Researcher: The target is a DUF4890 domain-containing protein from Bacteroidota: MNKISLFVIAVMLLSVSANAQGGMQRRTVEERVAAAHQKIDSAFKPDAAKFEKIDAAFTTYYKASDKVREELMSGGGRPDREVMQAKMLPLTEARDKDLKAAFGEADFKKFKEEVEPALNPRRGGPGGPGGRP

The starting binder is a nanobody: QLQLVESGGGLVQPGGSLRLSCEASGFNFGLVWMAWYRQAPGKQRELVAFIFTSGSAFYADSVKGRFTISRDNAKNTVYLQMNSLRPEDTAIYYCAKVLLSSGRLEVDYWGKGTPVTVSS

Predicted starting complex, target first:
């Protein structure tokens, strides 16, 4: 079994119905943080201290997002899209407050306009961040 | 050729500290992400921490606040400082060269591992 198969197996334990050949399965928190990091590095090249704050903000956001999803799924059936969006709004606002503090106003505006759309362009759609360092 | 050599493992009492080192060769160390994984007896290998080229890091929840990953690009070495060790930290610790491929964190090369035992 090669290195790629090992990672696919581990991700399957964290995501429902994930496999290497199947559809787009939920990535782990660390994978989502790494993808955001790569896009931000490409756009801004922050230093280590700034990146520490940025990566922490995304880590907190993705963990809290997973917890909201787990709570809504535990109520049985699929969560309503509008209920999910309402629960996610305060998490996005908390993340953005931290990102604004880390980036500063000008870079935060650039992040919101140019980078954030690429991090999660749409659900079920093609593409997403996938670049390599 | 490509080589990752871990050192610094051993036997330590609960509450103690160890510093693991991983010396890399055969690739441009300053351009790659590096990680520590661990495998406890009877369990699957799990991510402990990884470090970006910038020096920023991600930590598994179980070790955050107790472990620190760092890198010295001049020495081609990645470190794991482990403080406040607990018996559940007992594992073989592996250095790894990692990358993001199609949105997945993949290990490109594994070190041979260094055992850590935390016991009274």
């Amino acid at each position: 079994m090669n290195k790629i198969s090992l990672f696919v197996i581990a991700v399957m334990l964290l995501s429902v119905s994930a496999n290497a050949q199947g559809g787009m399965q939920r990535r782990t928190v660390e994978e989502r943080v790494a993808a955001a990091h790569q896009k931000i590095d490409s756009a801004f090249k922050p230093d280590a201290a700034k990146f520490e704050k940025i990566d922490a903000a995304f880590t907190t956001y993705y963990k809290a997002s997973d917890k909201v999803r787990e709570e809504l799924m535990s109520g049985g059936g699929r969560p309503d899209r509008e209920v999910m969006q309402a629960k996610m709004l305060p998490l996005t606002e908390a993340r953005d407050k931290d990102l604004k503090a880390a980036f500063g106003e000008a870079d935060f505006k650039k992040f919101k306009e140019e980078v954030e759309p690429a991090l999660n362009p749409r659900r079920g759609g093609p593409g997403g961040p996938g670049g390599r360092p | 050729q490509l080589q990752l050599v871990e050192s610094g493992g051993g036997l330590v009492q609960p509450g103690g500290s160890l510093r693991l080192s991983c010396e890399a060769s055969g690739f441009n160390f300053g351009l790659v992400w590096m990680a520590w994984y661990r495998q406890a007896p009877g369990k699957q290998r799990e991510l402990v921490a990884f470090i970006f080229t910038s020096g920023s890091a991600f930590y598994a929840d179980s070790v955050k606040g107790r472990f620190t990953i760092s890198r010295d690009n001049a020495k081609n070495t990645v470190y794991l400082q482990m403080n406040s060790l607990r018996p559940e930290d007992t594992a073989i610790y592996y250095c790894a060269k990692v990358l993001l491929s199609s949105g997945r964190l993949e290990v490109d090369y594994w070190g041979k591992g260094t055992p850590v035992t935390v016991s009274s």

Where do they meet?

Modeller: Mostly along the target's helices. Binder CDR2 covers target E30, A34, H37, F51 and D55, while CDR3 reaches target Q25, E31, A34 and A35. Numbering is sequential along each chain, with no antibody scheme. All structures and binding effects here are predicted; none is measured.

Researcher: Does L100->E/R104->W/E106->Y, in CDR3, weaken or strengthen the association?

Modeller: It is predicted to weaken it greatly. In the template, our running best design, L100 lies against target A34 and A35, and R104 forms a salt bridge with target E31 and a hydrogen bond to the target's Q25 backbone. Binder E106 has no steady partner. The variant cannot be placed reliably, perhaps because it puts charge on a nonpolar patch and removes the salt bridge.

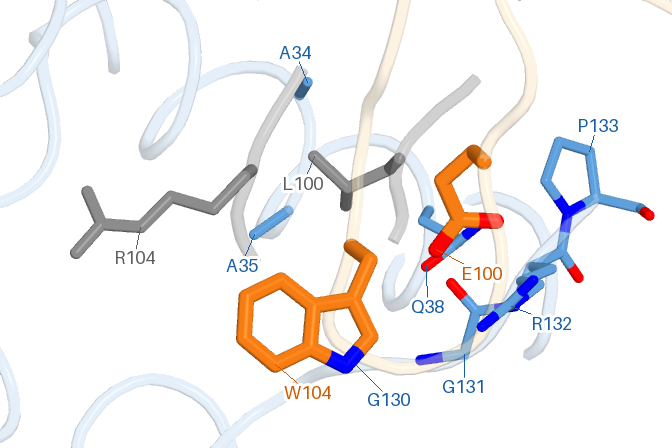
R104->W/L100->E on the earlier pose, with old side chains gray, new ones orange and target residues, including A34, A35 and Q38, blue. Each close-up shows one of several predicted models, with close polar atoms joined by dashes; the text goes by what most predictions agree on, which may be fewer bonds.

Researcher: Does F58->L/S102->D weaken the interaction?

Modeller: No, the modelled interaction tightens, and this becomes the template. In CDR2, F58 touched target V29, E30 and T59; leucine instead meets E30 and V33. The pose shifts, bringing binder R104 against target R27. Neither residue at CDR3 position 102 makes steady contact. The smaller leucine may fit better, though this trial doesn't isolate it.

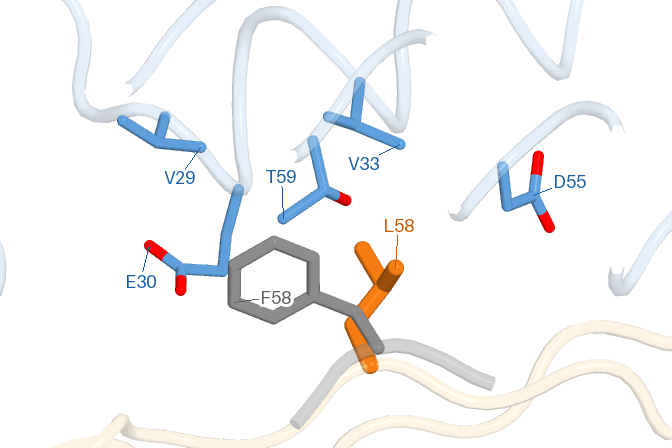
F58->L beside target V29, E30, V33 and T59.

Researcher: If we make L58->H/L100->R, do we lose affinity?

Modeller: Yes, predicted affinity falls sharply. Binder L58 rested on target E30 and V33, and binder L100 on target A34 and A35. With polar replacements, no dependable pose emerges, suggesting that at least one spot needs a hydrophobic partner.

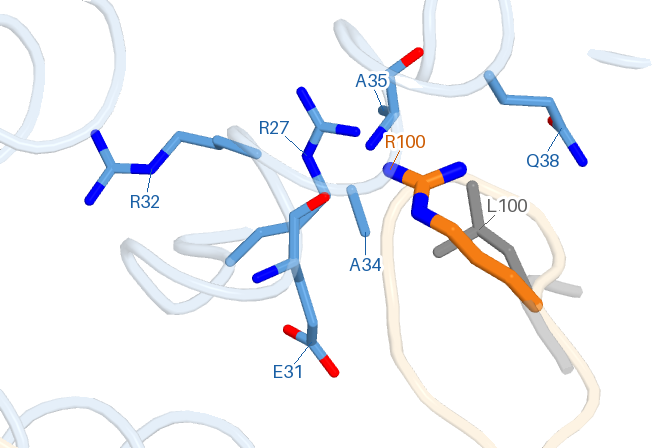
L100->R on the earlier pose, near target E31, A34 and A35.

Researcher: Does D102->L/G103->A, in CDR3, weaken or strengthen binding?

Modeller: It weakens predicted binding severely, leaving no convincing pose. Binder D102 had no steady contact and G103 only grazed target R27 and E31, so contacts don't explain this. Glycine may allow a backbone shape the loop needs.

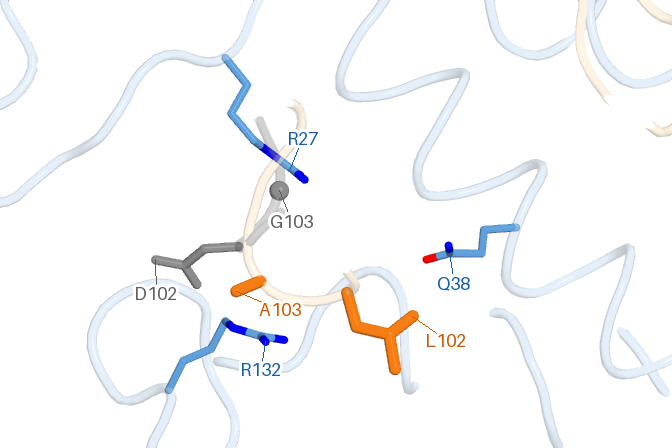
G103->A/D102->L on the earlier pose, with target R27, Q38 and R132.

Researcher: Does L58->I/D102->S weaken the interaction?

Modeller: No, the computed interaction is essentially unaffected, and the template stays. Isoleucine, similarly sized and hydrophobic, meets target E30 and V33 as leucine did. Binder position 102 still lacks a steady partner.

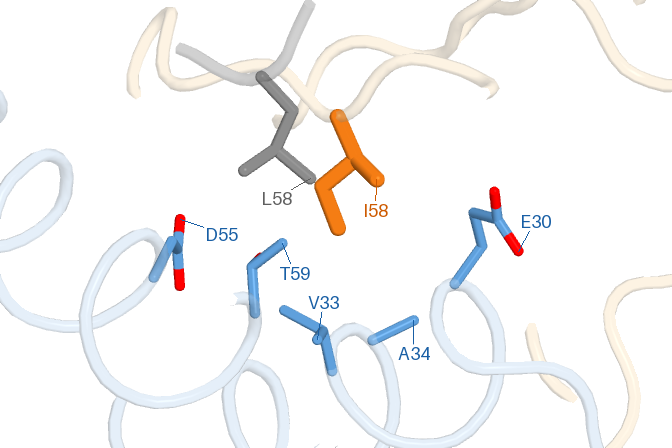
L58->I beside target E30 and V33.

Researcher: Do we lose affinity with F52->N/S56->Y, in CDR2?

Modeller: Yes, a large loss is predicted. Binder F52 lay against target A34 and H37, while binder S56 touched target F51 and hydrogen-bonded to D55. The variant has no reliable placement. Losing the ring at 52 or adding bulk at 56 could be responsible.

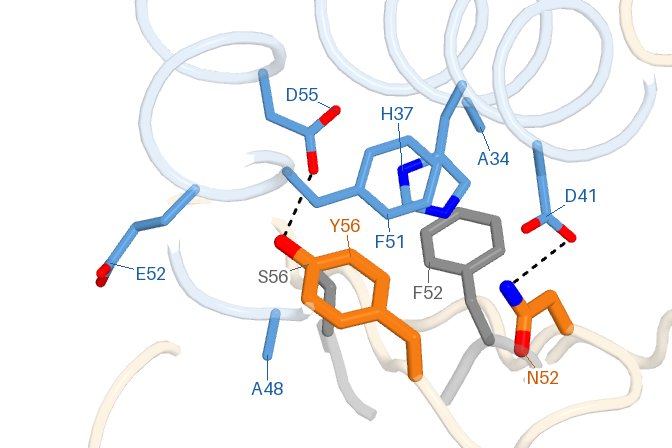
S56->Y/F52->N with target A34, H37, F51 and D55.

Researcher: Does S54->V/L99->A weaken or strengthen the association?

Modeller: It strengthens the predicted association, and both replacements enter the template. In CDR2, S54 touched only target F51; valine, in a shifted pose, also reaches D47 and A48. Its branched nonpolar side chain plausibly covers that patch better. CDR3 position 99 makes no steady contact before or after, but could contribute indirectly.

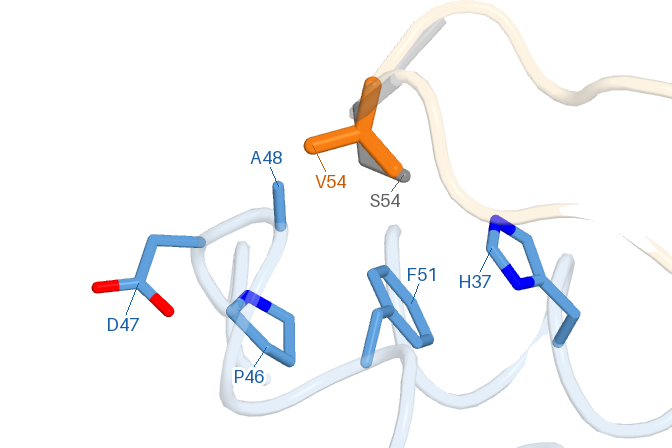
S54->V beside target D47, A48 and F51.

Researcher: Does S56->L/L105->R weaken the interaction?

Modeller: Yes, greatly, by prediction, and the pose becomes uncertain. Leucine cannot supply serine's side-chain hydrogen bond to target D55. In CDR3, L105 leaned on target E31 and hydrogen-bonded to it through the backbone; arginine might disturb that fit despite its complementary charge.

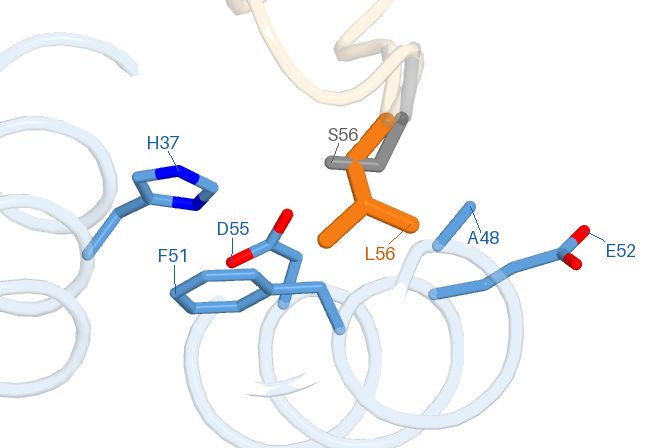
S56->L on the earlier pose, near target F51, E52 and D55.

Researcher: If we make G30->S/L31->K/D102->S, do we lose affinity?

Modeller: No, we gain predicted affinity, and all three are carried forward. Binder positions 30 and 31, in CDR1, and 102 have no steady target contact before or after, so the contacts leave this gain unexplained.

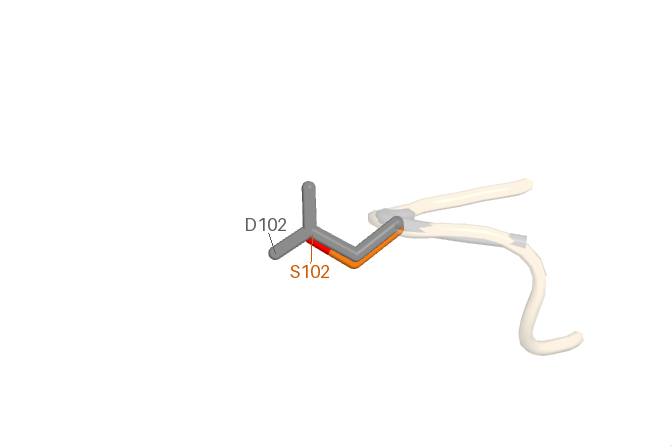
D102->S, with no target residue close enough to draw.

Researcher: Does S30->F/V54->D/L100->F weaken or strengthen binding?

Modeller: It is expected to weaken it greatly, with no trustworthy pose. Binder S30 had no steady partner, but V54 sat against target D47, A48 and F51, where aspartate could be repelled by D47. Phenylalanine may also be too bulky for leucine's place on target A34 and A35.

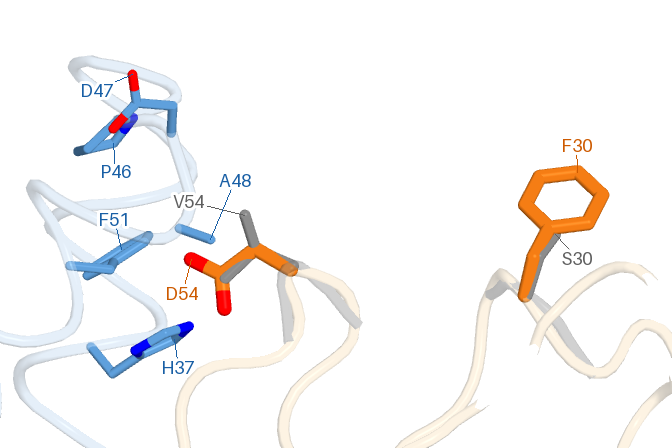
V54->D/S30->F on the earlier pose, with target D47, A48 and F51.

Researcher: Does F52->V/R104->S weaken the interaction?

Modeller: Yes, the modelled interaction is far weaker, and the binder sits differently. Position 52 leaves target A34 and H37 for E82. Position 104 gives up target Q25, R27 and E31 and merely brushes L89. Shrinking both side chains apparently removes support for the original pose.

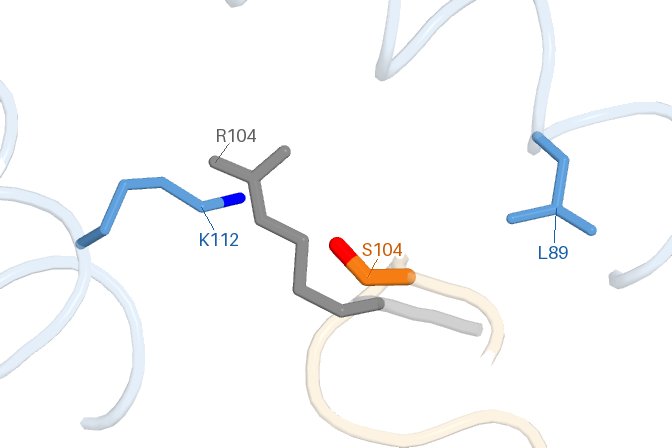
R104->S with the old binder laid onto the new pose, near target L89 and K112.

Researcher: Does making F52->S/Y59->K, in CDR2, cost affinity?

Modeller: Yes, computed affinity drops steeply, and no clear pose remains. Binder Y59 only skimmed target E30, whereas F52 covered target A34 and H37, which serine is probably too small to do. That again suggests the ring matters, although lysine's effect cannot be separated.

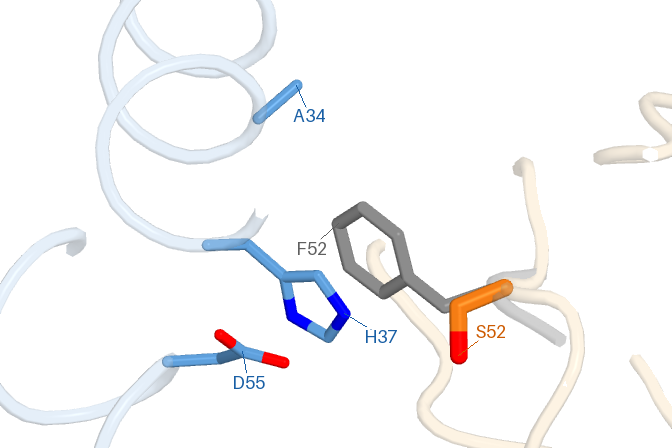
F52->S on the earlier pose, with target A34, H37 and D55.

Researcher: Does S56->Y/R104->Q weaken or strengthen the association?

Modeller: It weakens it greatly in the prediction. Tyrosine trades serine's contact with target F51 and hydrogen bond to D55 for packing against E52, D55 and A56 and a hydrogen bond to T59. Glutamine loses arginine's hold on target Q25 and R27 and its salt bridge, scarcely reaching E31. Binder F52 gains target V33 and D55, and binder L100 gains target Q38, while binder V54 loses target D47. The added contacts seemingly cannot repay those lost.

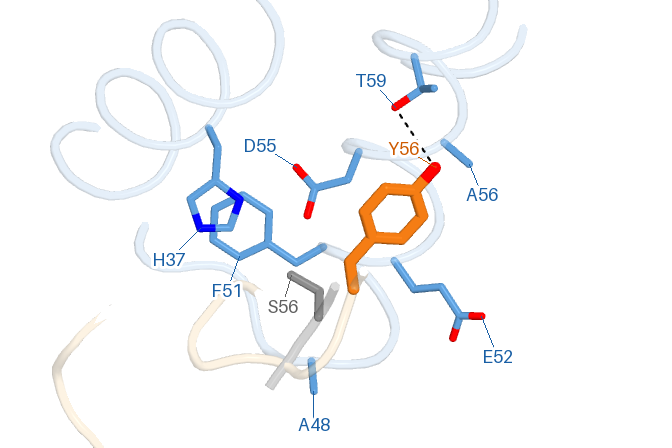
S56->Y among target F51, E52, D55, A56 and T59.

Researcher: Does L58->W/G103->L/L105->V weaken the interaction?

Modeller: Yes, it is predicted to be far weaker. Tryptophan keeps target E30 and V33 and adds T59, leucine rests on target R27, and valine preserves the contacts with target E31. Binder L100 also gains target Q38. These contacts don't explain the loss, though the pose shifts, possibly to accommodate the extra bulk.

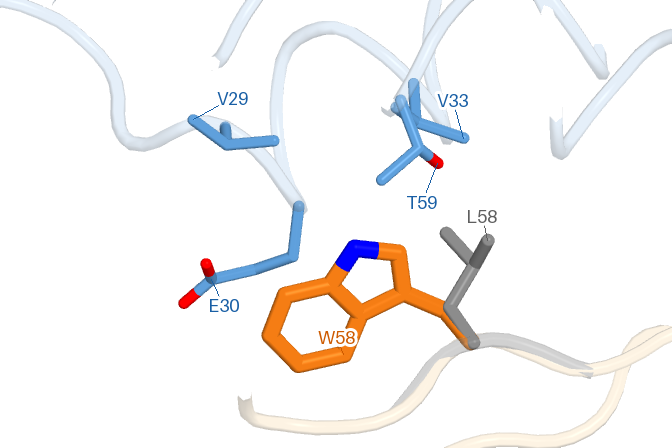
L58->W with the old binder laid onto the new pose, beside target V29, E30, V33 and T59.

Researcher: If we make S56->N/G103->V/R104->W, do we lose affinity?

Modeller: Yes, expected affinity falls heavily, and the binder has no credible placement. Tryptophan cannot form arginine's salt bridge with target E31, asparagine may not reproduce serine's bond to target D55, and valine may restrict CDR3. Any of these could contribute.

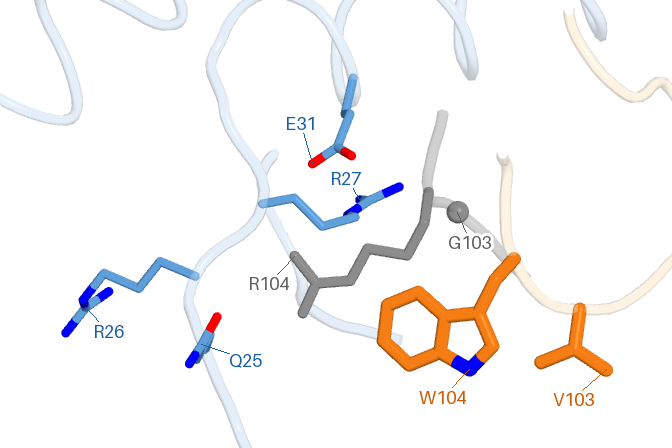
R104->W/G103->V on the earlier pose, near target Q25, R26, R27 and E31.

Researcher: Which design is best overall?

Modeller: The template carrying G30->S/L31->K/S54->V/F58->L/L99->A, with position 102 back to serine, is predicted to bind far better than the start: QLQLVESGGGLVQPGGSLRLSCEASGFNFSKVWMAWYRQAPGKQRELVAFIFTVGSALYADSVKGRFTISRDNAKNTVYLQMNSLRPEDTAIYYCAKVALSSGRLEVDYWGKGTPVTVSS

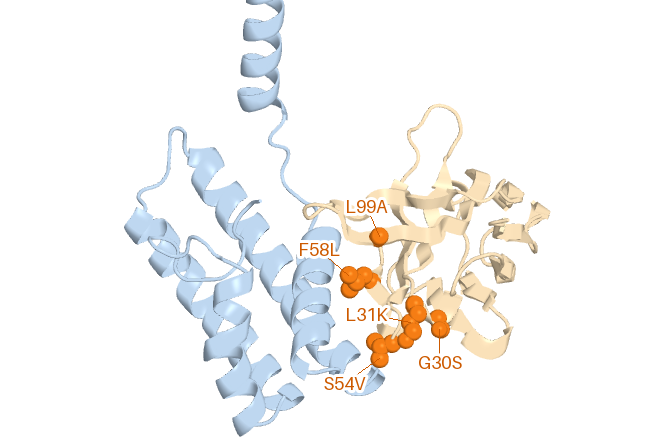
The final complex, with the target pale blue, the binder pale orange and side chains that differ from the start as orange spheres.

Researcher: What does this target want from a binder?

Modeller: The predictions favor nonpolar cover around target A34, supplied by aromatic W33, F50 and F52 and aliphatic L100 on the binder. On either side, they favor valine at 54 against target D47, A48 and F51, and leucine or isoleucine at 58 against target E30 and V33.

They also favor keeping the polar links: small binder S56 to target D55, positive binder R104 to target E31 and the Q25 backbone, and the binder's L105 backbone to target E31. Framework D61 pairs with target K63, though no trial tests it.

They disfavor designs with charge at binder 54 or 100, no ring at 52, larger residues at 56 or 103, or no arginine at 104. Because the replacements came in groups, each of these preferences is an inference.